# Fitting a minibinder to an arginine-rich site on plasmid maintenance system killer

This site on the target, plasmid maintenance system killer, sets a row of basic side chains along a helix beside a small nonpolar patch in a loop. Each arginine offers a charged tip, hydrogen-bond donors and a long stalk to pack against, so the chemical problem is deciding what kind of partner to put where. None of the binders described here has been made or assayed; their structures and binding effects are predictions.

Target sequence: MIRSFAEPETEHVWRGERSRKLPGDIQSTARRKLRQLNRTTKLQDLRVPAGNRLEQLKGFTPLRYSLRINDQWRITFHWSNGGADDVRIEDYHRG

Starting binder, 78 residues: MKLFRVKVNAEFIDEKGNLIKKSATFPFEAPDLEFELVLSSFVDYYSENIGEPPTMEKLYEKIIAGKGKMDVEYILLQ

Predicted starting complex, target first:
């Protein structure tokens, strides 16, 4: 389940509020994947759907993971104790 | 984890009263055929390989709300 967001724009998308700083065309897809993240208690369950392309990001303590939105955007988060912290929608190229 | 080949047929009625039907066959790897996982996989697959992401997100929302239909045929591969 989601315990915290890294920034307000990601939380706006989660709440169904339009973000002016994030692309409009990704917000519905991002919200769908955020809902899945919030329902999840076992990290490995996020490997489904395969389009999530769940992967661990290198160099983070605590451990950080990524779910794909599209070729340019992803959702990243720390994972511990069945929950997600510092959830962020971010540009793939800035990662 | 099991590997399935699934054929999904899904539909909803849009705001104009049009019946929108979408279908795809794709590999699906999961412990079982849980409804929302199959639906999410279908939406991802269709959007990536065929197109129409806004329509597919709308289809997702309608079906989750009980205002659409999804039929799944499958073969267990492994």
């Amino acid at each position: 389940m989601i315990r915290s967001f890294a920034e307000p724009e990601t939380e706006h998308v989660w709440r169904g509020e339009r973000s002016r700083k994030l692309p409009g065309d990704i917000q519905s897809t991002a919200r769908r994947k955020l809902r899945q993240l919030n329902r999840t208690t076992k990290l490995q369950d996020l490997r489904v759907p395969a389009g999530n392309r769940l992967e661990q990001l290198k160099g983070f303590t605590p451990l950080r993971y990524s779910l794909r939105i599209n070729d340019q955007w992803r959702i990243t988060f720390h994972w511990s104790n069945g929950g997600a912290d510092d959830v962020r929608i971010e540009d793939y190229h800035r990662g | 984890m099991k590997l399935f080949r699934v054929k999904v047929n899904a539909e909803f009625i849009d705001e104009k009263g049009n019946l929108i039907k979408k279908s795809a066959t794709f590999p699906f790897e999961a412990p079982d055929l849980e409804f929302e996982l199959v639906l999410s996989s279908f939406v991802d697959y269709y959007s990536e390989n065929i197109g129409e992401p806004p329509t597919m997100e709308k289809l997702y929302e309608k079906i989750i709300a009980g205002k659409g239909k999804m039929d799944v045929e499958y073969i267990l591969l492994q």

The binder meets the target with its two helices and its second strand. Each variant makes one change to the current lead, initially the starting design.

## Glu57Gln

Glu57, in the binder's second helix, lies against target Ser28, Thr29 and Arg32, with a hydrogen bond to Thr29 and a salt bridge to Arg32. Glutamine keeps its shape without the charge.

Predicted affinity falls sharply. The variant cannot be placed reliably on the target, so there are no new contacts to interpret, but losing the charge opposite Arg32 is the likely cause.

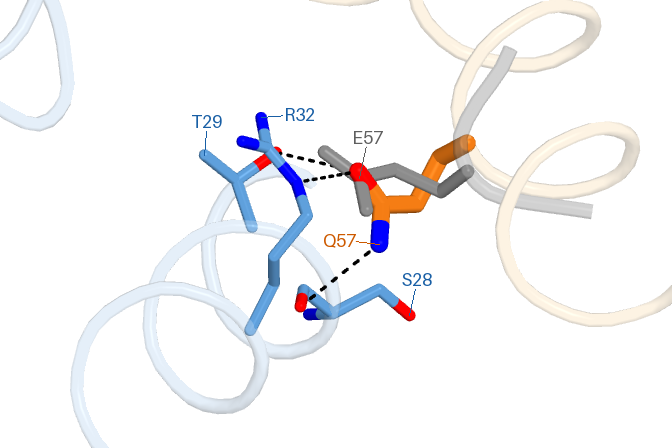
Glu57Gln beside target Ser28, Thr29 and Arg32, with the old side chain gray, the new one orange and target residues blue. In every panel, a dashed line is a polar contact in that particular model; some don't hold up in repeat predictions, and the text doesn't count them.

## Asp44Leu

Asp44, in the binder's first helix, forms salt bridges with both target Arg32 and Lys33. Leucine is similarly branched but nonpolar.

The change is computed to be strongly unfavorable, and no dependable binding arrangement emerges. A hydrocarbon here probably leaves two neighboring positive charges without their shared partner.

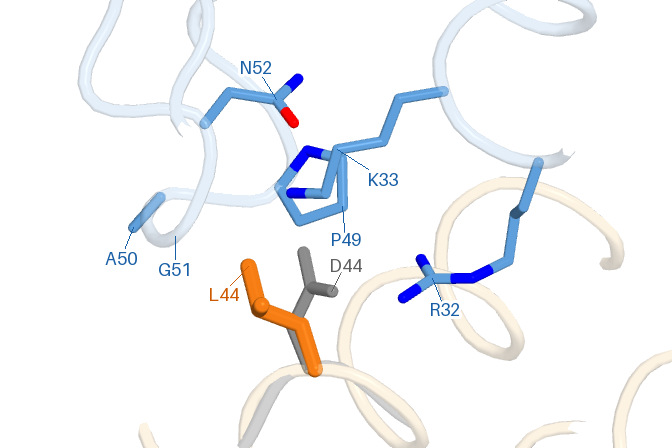
Asp44Leu laid onto the earlier design's pose, near target Arg32, Lys33 and Pro49.

## Val43Gln

Binder Val43, also in the first helix, rests against target Arg32. Glutamine offers a longer side chain capable of hydrogen bonding.

There is a large fall in predicted affinity, and the binder's placement becomes uncertain. The position may need a compact nonpolar surface beside the arginine, although one substitution cannot separate size from polarity.

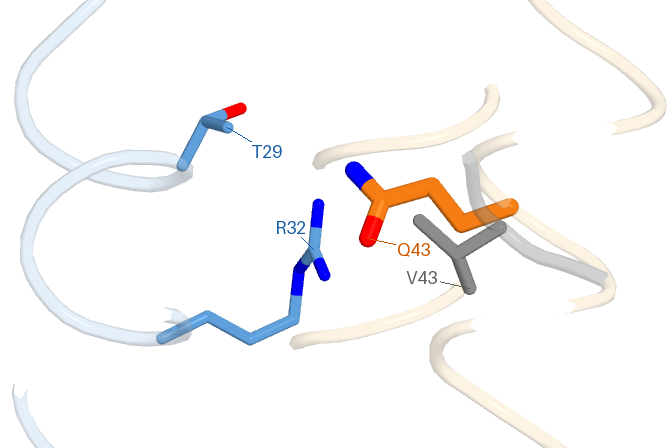
Val43Gln with target Thr29 and Arg32.

## Phe28Tyr

Phe28, on the binder's second strand, sits against Val48 in the target's loop. Tyrosine adds a hydroxyl to the ring.

Predicted affinity rises, and this variant becomes the current lead. Tyr28 only grazes Val48, while binder Tyr60 and Ile64 gain contact with target Arg35. The benefit may therefore be indirect, through a small adjustment in how the second helix sits.

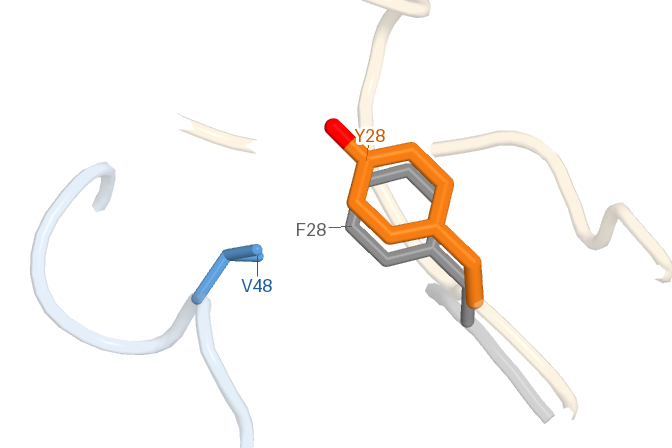
Phe28Tyr next to target Val48.

## Tyr28Met

Flexible methionine replaces the binder's Tyr28, which makes only glancing contact with target Val48.

This is computed to be unfavorable, so tyrosine stays. Met28 has no persistent target contact, and binder Ile64 no longer rests on target Arg35. An aromatic ring here may help support packing elsewhere in the interface.

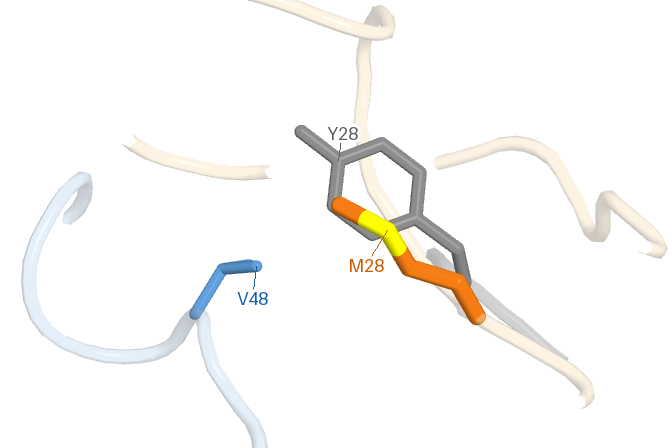
Tyr28Met next to target Val48.

## Asp44Asn

Asparagine preserves the size and polarity of binder Asp44 while removing the charge that pairs with target Arg32 and Lys33.

Predicted affinity falls steeply. Asn44 hydrogen-bonds to Arg32 and touches target Pro49, but both salt bridges are gone. Together with the leucine result, this suggests that polarity alone cannot substitute for the charge.

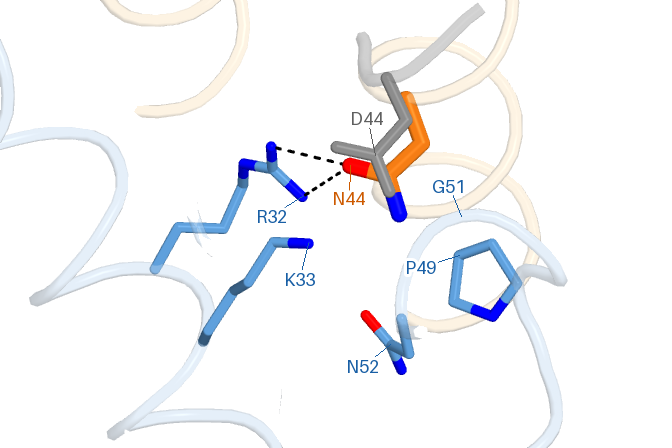
Asp44Asn among target Arg32, Lys33, Pro49, Gly51 and Asn52.

## Glu36Trp

In the current lead, Glu36 of the binder's first helix forms salt bridges with target Arg35 and Arg39 and lies along the latter. Tryptophan substitutes a broad aromatic surface.

Predicted affinity falls. Trp36 still lies against Arg39, but its position no longer supplies salt bridges. Binder Leu37 gains contact with target Asp45, while binder Glu34, Ser40 and Ser41 lose interactions with target Arg39, Arg32 and Pro49, respectively. Ring packing apparently does not repay these losses.

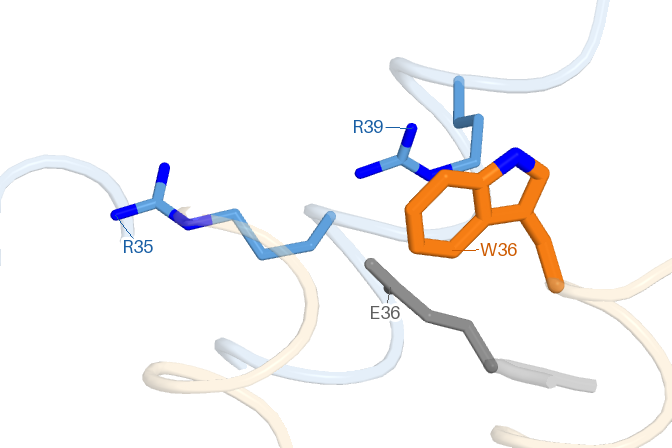
Glu36Trp with target Arg35 and Arg39.

## Glu57His

Binder Glu57 touches target Ser28, hydrogen-bonds to Thr29 and pairs with Arg32. Histidine can also form hydrogen bonds, but is usually neutral.

The substitution is computed to be highly unfavorable. His57 retains only the Ser28 contact, suggesting that the ring reproduces neither the charge nor the geometry of the carboxylate.

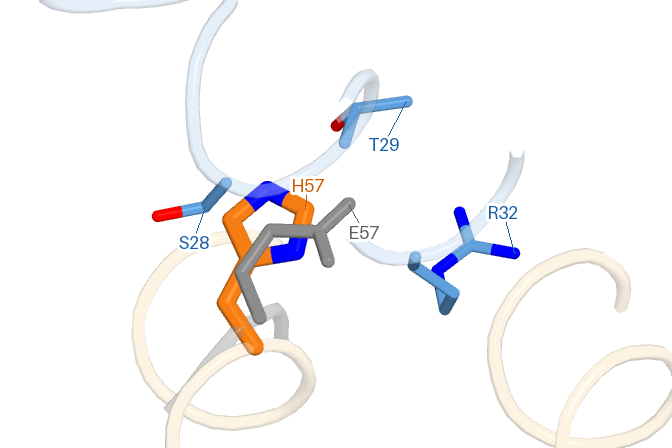
Glu57His with target Ser28, Thr29 and Arg32.

## Tyr60Phe

Tyr60, in the binder's second helix, lies against target Arg32 and Arg35. Phenylalanine removes only its hydroxyl.

The change is computed to be favorable and joins Tyr28 in the current lead. Phe60 keeps both arginine contacts, and binder Glu57 regains packing against Arg32, although binder Glu34 loses its salt bridge to target Arg39. Removing the hydroxyl may let the side chains around Arg32 fit together more closely.

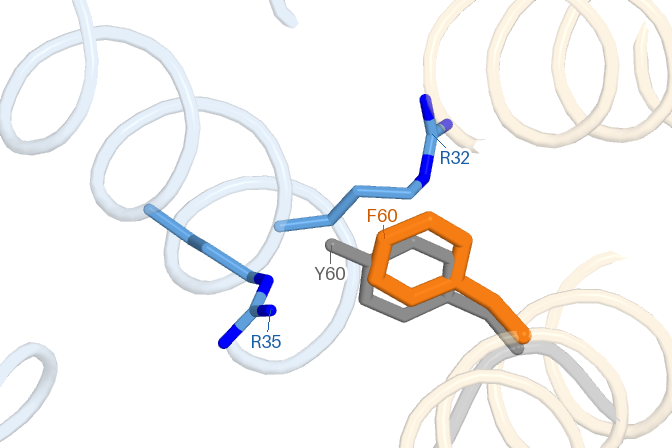
Tyr60Phe with target Arg32 and Arg35.

## Phe60Asp

The ring of binder Phe60 contacts target Arg32 and Arg35. Aspartate offers those arginines a negative charge instead.

Predicted affinity falls a long way. Asp60 does form a salt bridge with Arg35 and still touches Arg32, but Arg35 loses its pairing with binder Glu36 and its packing with binder Ile64. The new acid may compete for an arginine that already has a partner, while removing the surface that supported it.

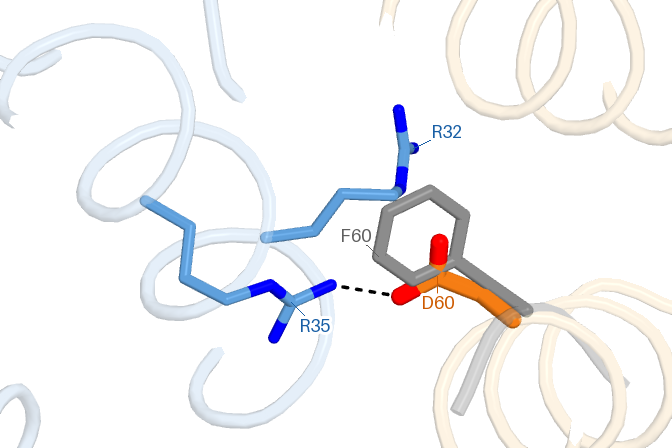
Phe60Asp with target Arg32 and Arg35.

## Glu36His

Binder Glu36 now both packs against and pairs with target Arg35 and Arg39. Histidine puts a small polar ring in its place.

A large fall in predicted affinity follows. His36 makes no lasting target contact, binder Ser40 loses its hydrogen bonds to target Arg32, and binder Phe60 parts from Arg35. As with tryptophan, the disturbance spreads, suggesting that the glutamate helps hold neighboring contacts in place.

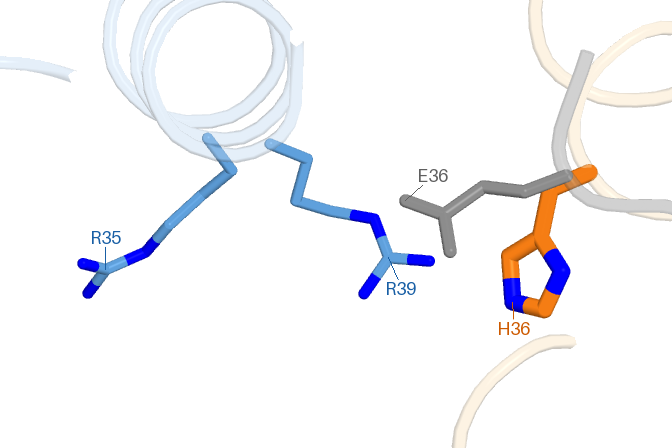
Glu36His with target Arg35 and Arg39.

## Lys16Asp

Lys16 lies in a binder loop and has no consistent contact with the target. Aspartate reverses its charge.

Predicted affinity is essentially unchanged, and the current lead keeps lysine. Asp16 does not engage the target either. Extra negative charge seems to offer little at this distance from the basic site.

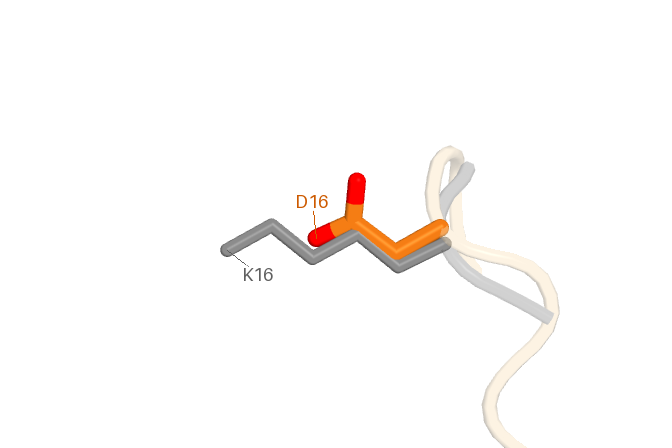
Lys16Asp, with no target residue close enough to be drawn.

## Phe60Trp

Tryptophan enlarges the aromatic surface that binder Phe60 presents to target Arg32 and Arg35.

The larger ring is computed to be unfavorable. Trp60 touches both arginines, but packing is lost between binder Glu57 and Arg32, and between binder Ile64 and Arg35. The added bulk probably crowds its neighbors.

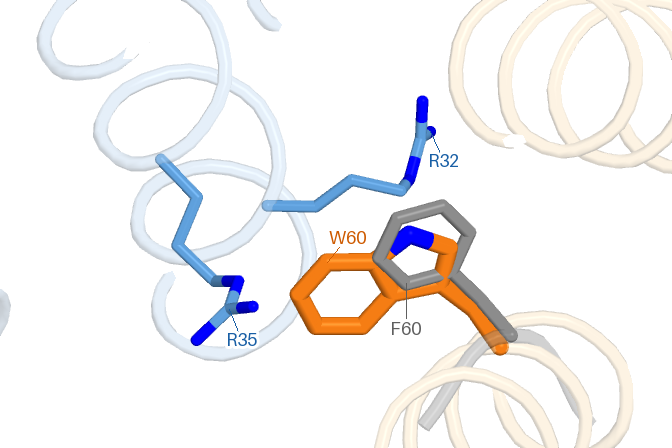
Phe60Trp with target Arg32 and Arg35.

## Glu57Lys

Lysine reverses the charge of binder Glu57, which sits against target Ser28 and Thr29 and pairs with Arg32.

Predicted affinity falls heavily, and the modelled complex has no reliable arrangement. Repulsion from Arg32 is plausible, though the neutral replacements suggest that losing the acid is already enough to cause a large penalty.

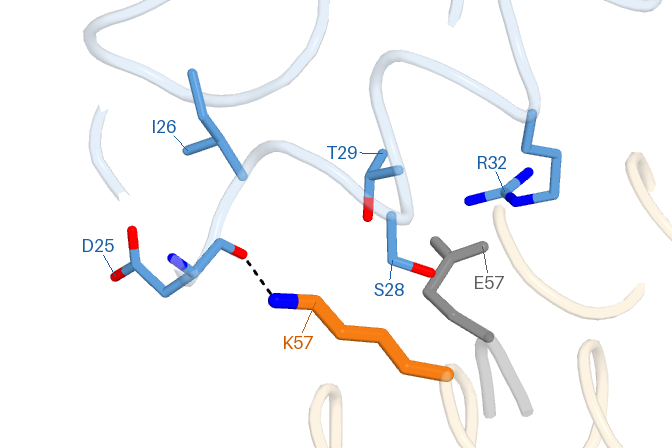
Glu57Lys near target Asp25, Ile26, Ser28, Thr29 and Arg32.

## Glu57Ala

Alanine, a good helix former, trims binder Glu57 to a methyl group where it meets target Ser28, Thr29 and Arg32.

This variant is computed to be strongly unfavorable. Ala57 merely brushes Ser28, and binder Ser40 loses a hydrogen bond to Arg32. Since alanine is unlikely to clash, the penalty probably reflects the missing glutamate interactions.

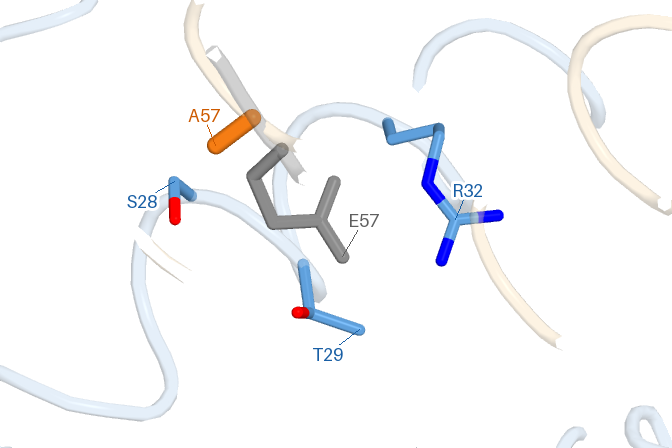
Glu57Ala with target Ser28, Thr29 and Arg32.

## Glu57Gln revisited

Glutamine again replaces binder Glu57, this time with Tyr28 and Phe60 present. The glutamate has the same contacts with target Ser28, Thr29 and Arg32 as at the start.

Once more, predicted affinity falls sharply. This time the contacts can be read: Gln57 touches Ser28 and hydrogen-bonds to Arg32, but loses Thr29. A neutral hydrogen bond appears to be a poor substitute for the salt bridge, as at binder position 44.

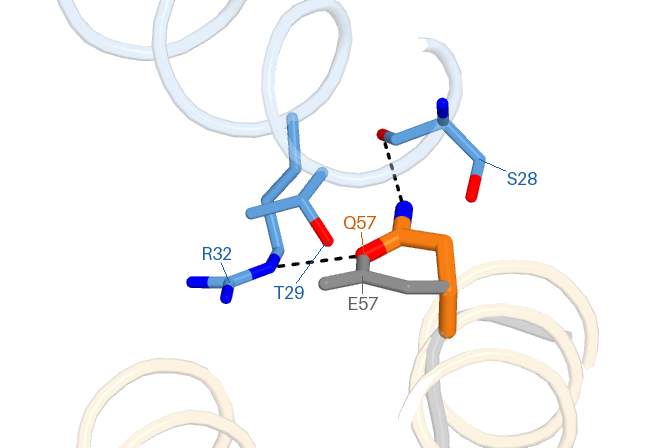
Glu57Gln with target Ser28, Thr29 and Arg32.

## Phe60Ile

Isoleucine keeps binder position 60 nonpolar, placing a branched chain where the flat ring meets target Arg32 and Arg35.

The change is computed to be very unfavorable. The binder shifts on the target, leaving Ile60 in faint contact with target Arg39. Binder Leu37 reaches target Asp45, and binder Ser40 trades a backbone hydrogen bond with Arg32 for contacts with target Gln36 and Arg39. Binder Glu36 loses its salt bridge to Arg35. Ring shape, beyond simple hydrophobicity, seems to matter here.

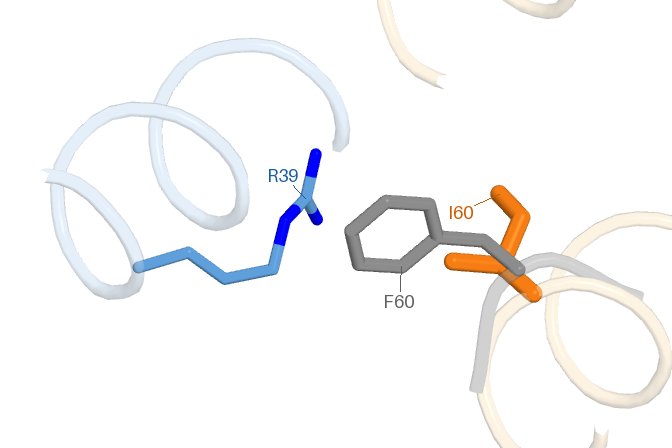
Phe60Ile near target Arg39, with the old binder laid onto the new pose.

## Ser40Asn

Ser40, in the binder's first helix, touches target Pro49 and makes hydrogen bonds to target Arg32, including one involving the backbone. Asparagine is larger but still neutral and polar.

Predicted affinity rises, and the current lead takes on Asn40. The backbone hydrogen bond is lost, but Asn40 still hydrogen-bonds to Arg32 and rests against both it and Pro49. Binder Asp44 also gains contact with Pro49. The amide likely fills the space between the target's helix and loop more completely.

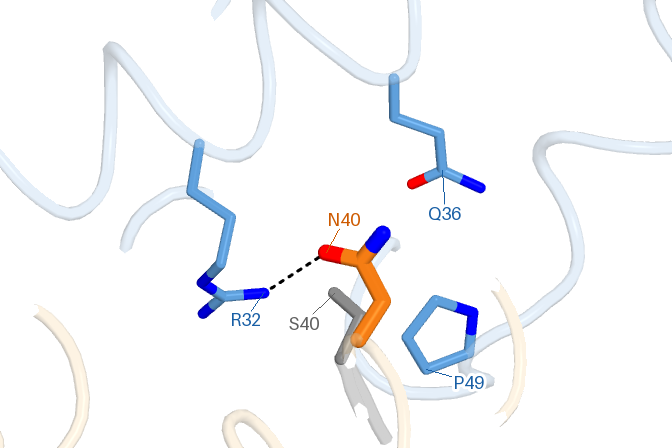
Ser40Asn with target Arg32, Gln36 and Pro49.

## Asn40Glu

Glutamate adds length and negative charge where binder Asn40 meets target Arg32 and Pro49.

Predicted affinity falls steeply, so asparagine stays. Glu40 forms salt bridges with target Arg32 and Arg39 and touches target Gln36 and Pro49. However, binder Glu36 loses its bridge to target Arg35 and its packing against Arg39, and binder Phe60 loses contact with Arg35. The extra acid may draw the arginines out of a better arrangement.

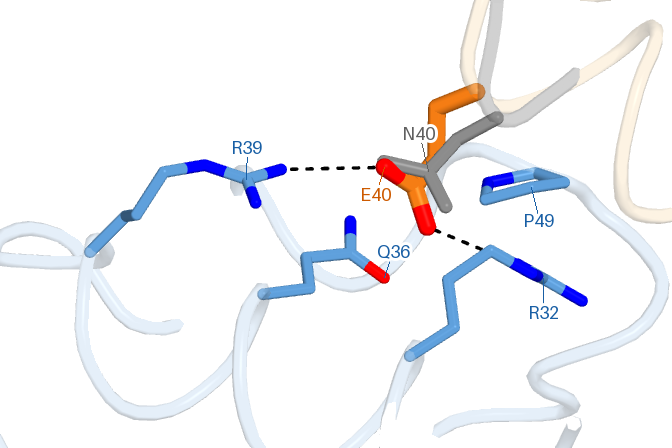
Asn40Glu with target Arg32, Gln36, Arg39 and Pro49.

## The resulting design and what the target wants

The best design overall carries Phe28Tyr, Tyr60Phe and Ser40Asn, and its predicted affinity is far above that of the start. Its interface is modelled with confidence.

Final sequence: MKLFRVKVNAEFIDEKGNLIKKSATFPYEAPDLEFELVLNSFVDYYSENIGEPPTMEKLFEKIIAGKGKMDVEYILLQ

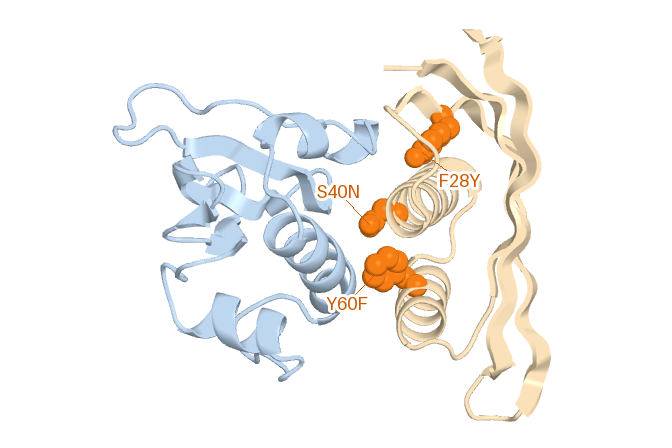
The final complex, with the target pale blue, the binder pale orange and side chains that differ from the start as orange spheres.

The predictions favor acids at three binder positions: Glu57 opposite target Thr29 and Arg32, Asp44 opposite target Arg32 and Lys33, and Glu36 opposite target Arg35 and Arg39. Every replacement tried at these positions lowers predicted affinity, including the closely matched amides at 44 and 57.

Around target Arg32, they favor neutral side chains that fit closely: compact valine at binder position 43, a hydrogen-bonding asparagine at 40, and a plain phenyl ring at 60 that also meets target Arg35. Tyrosine is preferred at binder position 28, apparently for indirect reasons.

Other modelled contacts come from positions that were never varied, so their importance is unknown. Binder Ala30 and Leu37 cover target Val48, binder Ser41 and Ile64 touch target Pro49 and Arg35, respectively, and binder Glu48 pairs with target Arg68. Binder Glu61 ends up paired with target Arg31 in place of Arg35.

The predictions argue against neutralizing the three key acids, enlarging or removing the ring at 60, and adding acids at 40 or 60. Both added acids form salt bridges yet sharply lower predicted affinity, so any new contact on this surface should be weighed against the contacts it displaces.